Designing a nanobody against a DUF4258 domain-containing protein

The target is a DUF4258 domain-containing protein from Caldiarchaeum subterraneum.

Target sequence: MSIVFECRDFVGRRVILWLNNWRHILAKRPWVYEHRAKIIKAVEKPDMVLEGDLGELLAVKWFKGLLEGVYLVVVYRPLNGEGFIVTA

Starting nanobody, numbered sequentially along the chain: QVQLQESGGGLVQPGGSLRLSCSASGSISSLNILGWYRQALGKQRELVANIFNNGKTNYIDSVKGRFTISRDNAKNMVYLQMNSLKPEDTAVYFCNAPYIDRSDRGEMDSYWGQGTQVTVSS

The two are predicted to dock like this:
Amino acid sequence: MSIVFECRDFVGRRVILWLNNWRHILAKRPWVYEHRAKIIKAVEKPDMVLEGDLGELLAVKWFKGLLEGVYLVVVYRPLNGEGFIVTA
Amino acid sequence: QVQLQESGGGLVQPGGSLRLSCSASGSISSLNILGWYRQALGKQRELVANIFNNGKTNYIDSVKGRFTISRDNAKNMVYLQMNSLKPEDTAVYFCNAPYIDRSDRGEMDSYWGQGTQVTVSS
């Protein structure tokens, strides 16, 4: 099992993106490939964090740029004081 | 289901002010993000300002210090106060409410208003 990256979320929780989840994200949203750094920024310094129905966290960040699609939502699950990215 | 309706557009002189309003058919307290976009003739629609339910606001550089977004959850209203208007602010302004798809797969969609015309002309 391979790590694509790890970072710390807004409360210092270690958050990991595993290769399997990265492949799943890219299969659905290939454009995300060029925006890995934005995923990290959204997890580390979100504009808002929401809680999903199943206890997942949704890190929402607005990125200055042109028009539609400027919001990034990174979904991750906390597990034993850590977290892993489910999708983006 | 949320319906958004803008009002307050019009013709104004450079340096003038307008206050745009957006009414929502549903409670905006459940809408985590609200925003104003604008589209000038022949250009793509662009974000002007947004406001999050925690009160955080963001503005594009060209309107900072001149425009103020606010929300009144009790009245189900979103406002855009536009001061020191310039001809380049001429556009159709749209109220926008992004929401996250119920699938929790990180997909984001939006409710949109029909737009209100703002014309800044000498």

All structures here are computed, and every verdict on binding comes from those models rather than from measurement.

What does D104R, a charge reversal in the nanobody's CDR3, do? The starting design, our first baseline, has no reliable placement on the target, so D104 has no known partners. The variant is a poorer predicted binder. It cannot be placed reliably either, which leaves the decline unexplained.

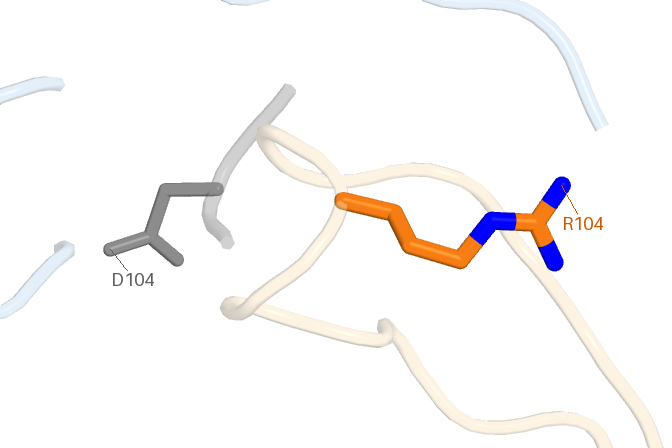
D104R, with the old binder laid onto the new pose and no target residue close enough to draw; close-ups show old side chains in gray, new ones in orange and target residues in blue. The close-ups each come from a single predicted structure, whose polar contacts are dashed; the description keeps to bonds found in a majority of the models.

How about F52N, in CDR2? The nanobody's F52 likewise has no contacts we can trust. Again the result is a poorer predicted binder, and it is set aside. The placement stays uncertain, though losing an aromatic ring may remove useful hydrophobic surface.

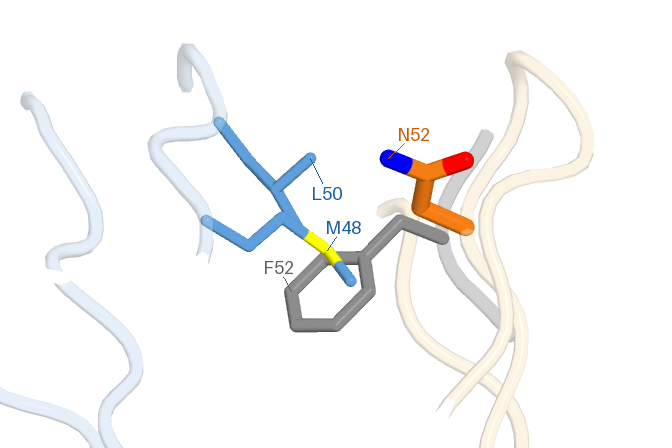
F52N near target M48 and L50, with the old binder laid onto the new pose.

Does Y59L, also in CDR2, matter? The tyrosine's partners are unknown. The variant is about as good a predicted binder as the baseline, which stays. The leucine makes no consistent contact with the target, suggesting a position of little consequence.

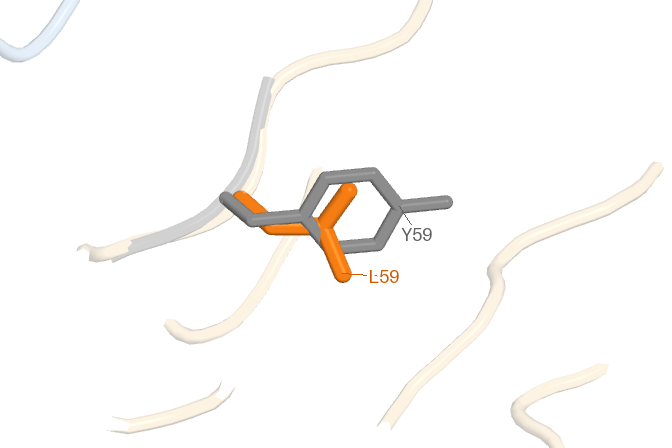
Y59L, with the old binder laid onto the new pose and no target residue close enough to draw.

What happens with I33M+F52L+N58F, spanning CDR1 and CDR2? None of the old residues has an established contact. Predicted binding hardly changes, so the starting design remains the baseline. The placement is still unresolved, and the replacements cannot be judged separately.

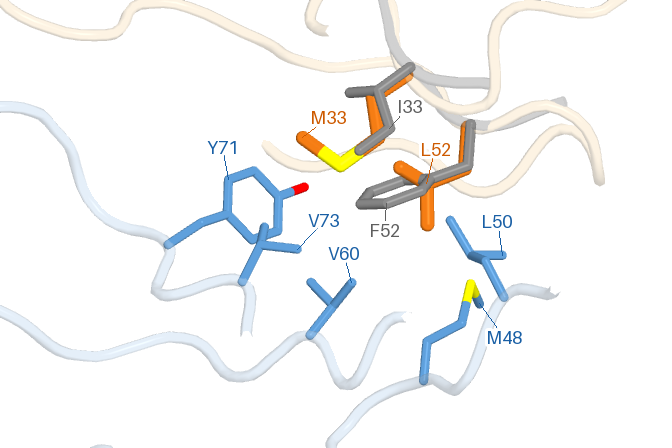
F52L and I33M near target M48, L50, V60, Y71 and V73, with the old binder laid onto the new pose.

What if the CDR3 aspartate becomes serine, in D104S? As before, D104 has no identifiable partner. This is a better predicted binder and becomes the baseline. The nanobody now has a credible placement, with S104 just grazing target F84. Removing a negative charge near the target's acidic D53 and E56 may help, but arginine did worse here, so a small, neutral side chain may be what suits the spot.

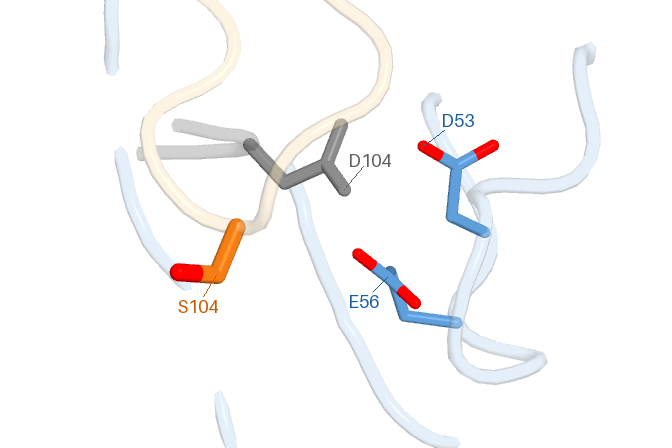
D104S with target D53 and E56.

What comes of N32D in CDR1? The nanobody's N32 rests against target M48. The replacement yields a better predicted binder and is carried forward. D32 keeps that contact, while R102 in CDR3 gains one with target L50. The benefit may be indirect, since nothing local explains why a charge should help.

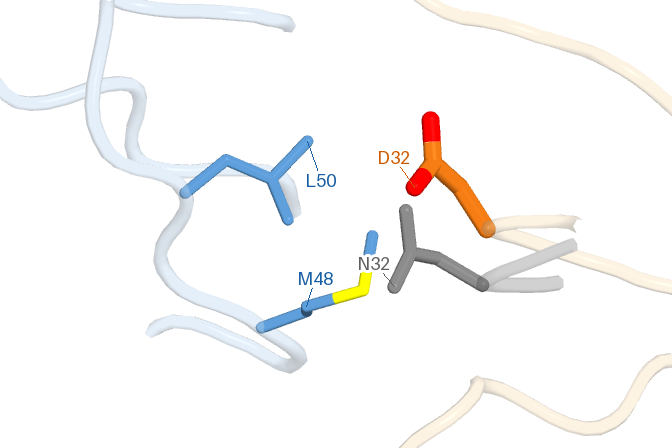
N32D with target M48 and L50.

Does N53S in CDR2 make a difference? The asparagine only brushes target M48. The variant is neither a better nor a poorer predicted binder, and is not kept. Serine brushes M48 too, while the nanobody's D32 and I33 lose their contacts with it, which suggests those are dispensable.

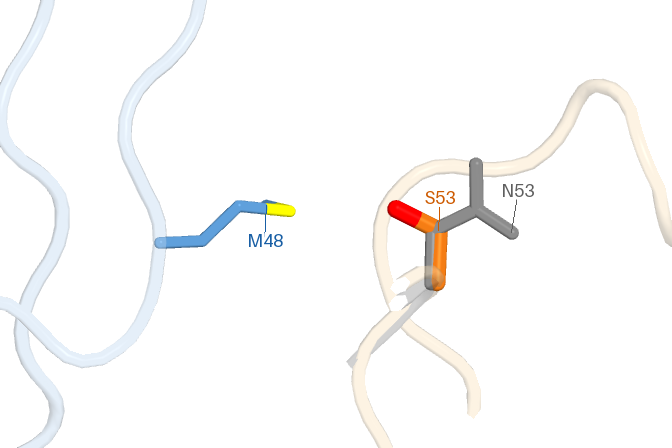
N53S with target M48.

And the same replacement within N53S+P98I+R105S? Besides N53's light touch on target M48, P98 in CDR3 lies against target Y71, and R105 skims target V75, I85 and T87. The combination is a much better predicted binder and becomes the baseline. I98 stays against Y71, S105 settles onto I85, and the nanobody's N54 takes over from D32 and I33 at M48.

Since N53S did little alone, the gain probably involves the CDR3 replacements, though neither is isolated. Isoleucine frees the backbone from proline's constraint, and serine removes a long, charged side chain from a largely nonpolar patch.

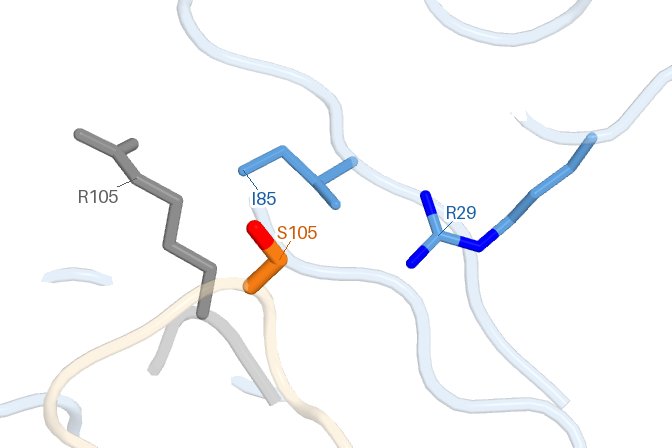
R105S with target R29 and I85.

How does N50D+I100E+G106N fare? The nanobody's N50 hydrogen-bonds to target Y71, I100 nestles against target L50, V60 and V73, and G106 lightly touches target L58, V73, V75 and T87. The variant is a much poorer predicted binder and is dropped. It no longer has a reliable placement. Burying glutamate among hydrophobic side chains is a plausible cause, because a charge pays heavily for leaving water, but the other replacements may contribute.

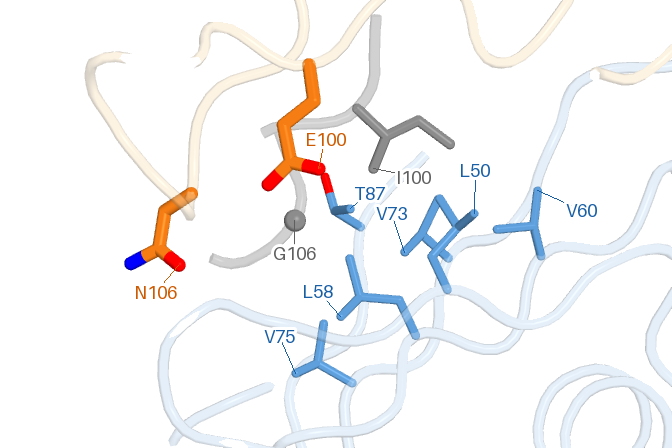
G106N and I100E near target L50, L58, V60, V73, V75 and T87, with the variant laid onto the earlier design's pose.

What about R102M in CDR3? The arginine lies along target L50 and G52, and its backbone hydrogen-bonds to the backbone of target D53. Methionine makes a much poorer predicted binder, so arginine stays. M102 retains only the L50 contact, and the nanobody's I100 parts from target V73. Methionine could form the same backbone bond, so the inference is that arginine's side chain helps hold the loop in position, perhaps through attraction to the acidic residues nearby.

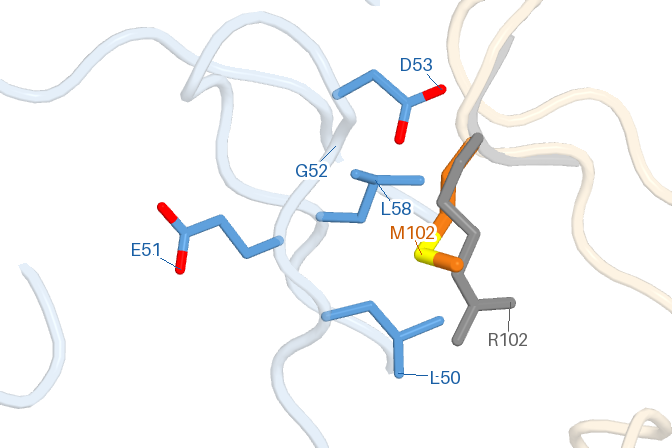
R102M with target L50, E51, G52, D53 and L58.

What does S103H do next door? The nanobody's S103 hydrogen-bonds through its backbone to target D53. As a predicted binder the variant is level with the baseline, which stands. Histidine also hydrogen-bonds to D53 and leans against it, apparently an even exchange.

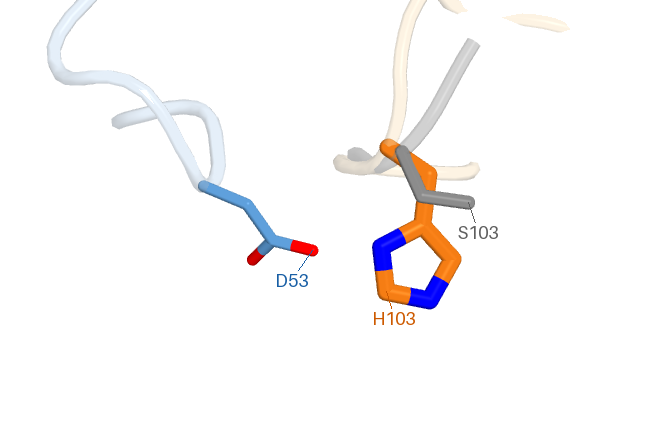
S103H with target D53.

What about an aromatic ring in CDR2, with S53F? The serine has only glancing contact with target M48. Predicted binding is essentially unchanged, and serine is retained. Phenylalanine also only grazes M48, so this position seems peripheral. Elsewhere, framework Y37 meets target E68, and framework Q44 and E46 meet target L67, without evident benefit.

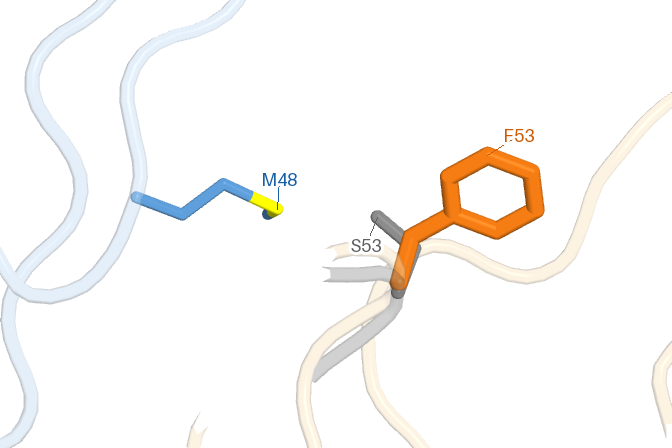
S53F with target M48.

How does K56R in CDR2 compare? The lysine sits against target D47 and forms a salt bridge with it. The variant is a similarly good predicted binder, leaving the baseline in place. Arginine reproduces both interactions, so either positive side chain appears to serve.

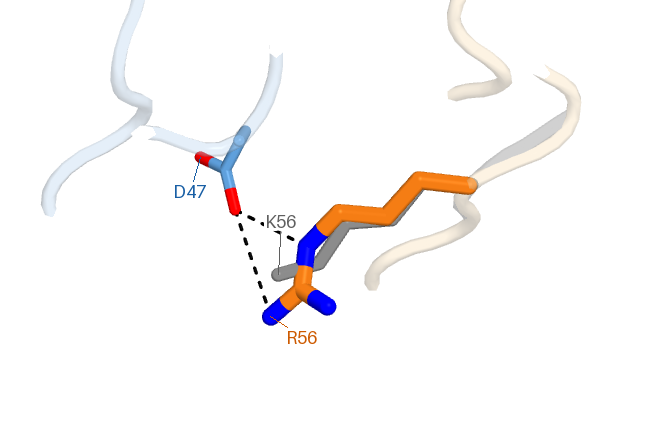
K56R with target D47.

What do the threonines of N58T+I100T+S103T bring? The nanobody's N58 rests on target W62, I100 on target L50, V60 and V73, and S103 bonds to target D53. They make a much poorer predicted binder and are not adopted.

The nanobody shifts: T58 hydrogen-bonds to target Y71, T100 lies against target V73 and V75, and T103 skims target R77 and V86. The nanobody's F52 and N54 lose their hold on target D47 and meet target L50, with N54 also leaving M48, while D32 reaches target L58. A smaller, more polar residue at position 100 may anchor CDR3 less well, though no replacement can be singled out.

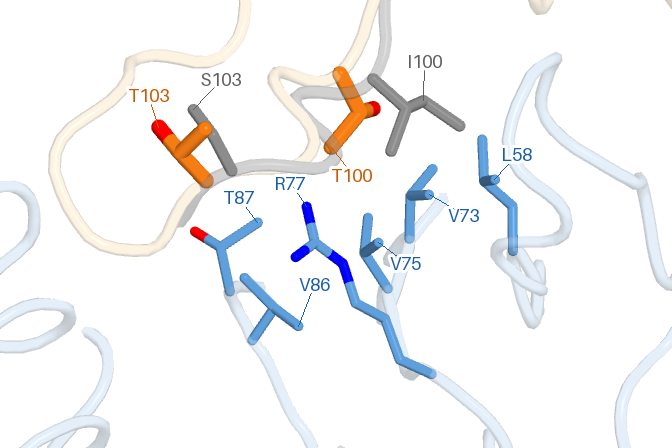
I100T and S103T near target L58, V73, V75, R77, V86 and T87, with the old binder laid onto the new pose.

Where does I33R+S53R+I98H lead? The nanobody's I33 and I98 both press against target Y71, and S53 brushes target M48. The outcome is a much poorer predicted binder, and the baseline holds. R33 and H98 still touch Y71, H98 adds a hydrogen bond to it, and R53 grazes target M48 and L50. However, the nanobody loses N50's hydrogen bond to Y71, E107's salt bridge with target R29 and M108's contact with target V73. Crowding Y71 with bulky polar groups may disturb the surrounding fit, although the replacements were only tested together.

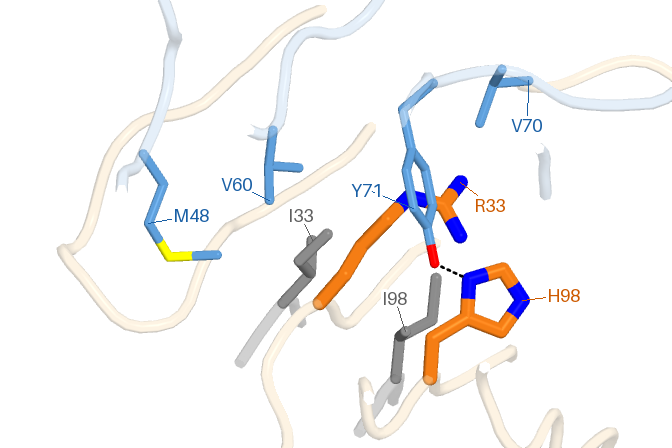
I33R and I98H with target M48, V60, V70 and Y71.

What is the effect of D32H+F52Y+G106F, with a replacement in each CDR? The nanobody's D32 skims target M48 and L50, F52 fits against target D47, M48, V60 and Y71, and G106 lightly touches target L58, V73, V75 and T87. The variant comes out an equally good predicted binder, or nearly so, and is not kept.

H32 rests on L50, and F106 contacts target E56, L58, V75 and I85. Y52 leaves V60 but hydrogen-bonds to D47 and the backbone of target W62. The nanobody's R102 gains a salt bridge with target D53 and a hydrogen bond to the backbone of target E51, yet loses target G52, while I100 loses V73. Gains and losses may simply cancel.

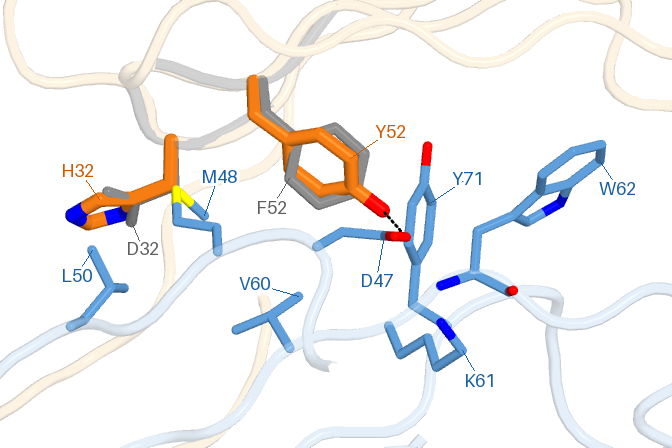
F52Y and D32H with target D47, M48, L50, V60, K61, W62 and Y71.

The best design overall carries N32D+N53S+P98I+D104S+R105S. It is a much better predicted binder than the start, with a modelled interface of moderate confidence.

Its sequence: QVQLQESGGGLVQPGGSLRLSCSASGSISSLDILGWYRQALGKQRELVANIFSNGKTNYIDSVKGRFTISRDNAKNMVYLQMNSLKPEDTAVYFCNAIYIDRSSSGEMDSYWGQGTQVTVSS

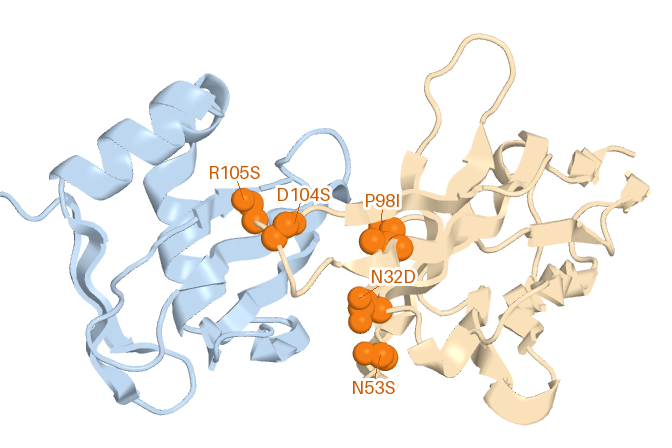
The whole final complex, with the target in pale blue, the binder in pale orange and side chains that differ from the start as orange spheres.

The predictions favor a binder that covers the target's exposed strands with hydrophobic side chains. The nanobody's I33, F52, I98 and M108 gather around target Y71, which also hydrogen-bonds to the nanobody's N50. I100 covers target L50, V60 and V73, while the nanobody's L47, N58 and I60 meet target W62. Position 52 appears to suit an aromatic ring, and position 100 a nonpolar side chain.

Around that core, the models favor arginine at binder position 102 and lysine or arginine at 56, facing target D47. Acidic D61 and E107 on the nanobody pair with target K64 and R29, and its N54 hydrogen-bonds to the backbone of D47. Serine is favored at 104 and is part of the best combination at 105. Position 53 tolerates asparagine, serine or phenylalanine, and 103 serine or histidine.

The predictions argue against methionine at binder position 102, a charge at 104 and asparagine at 52. Less certainly, because the evidence comes from combined replacements, they discourage polar residues at 100 and bulky polar ones at 33 and 98. Extra contacts alone do not ensure better predicted binding: the models seem to favor keeping the hydrophobic core and the grip of CDR3 intact.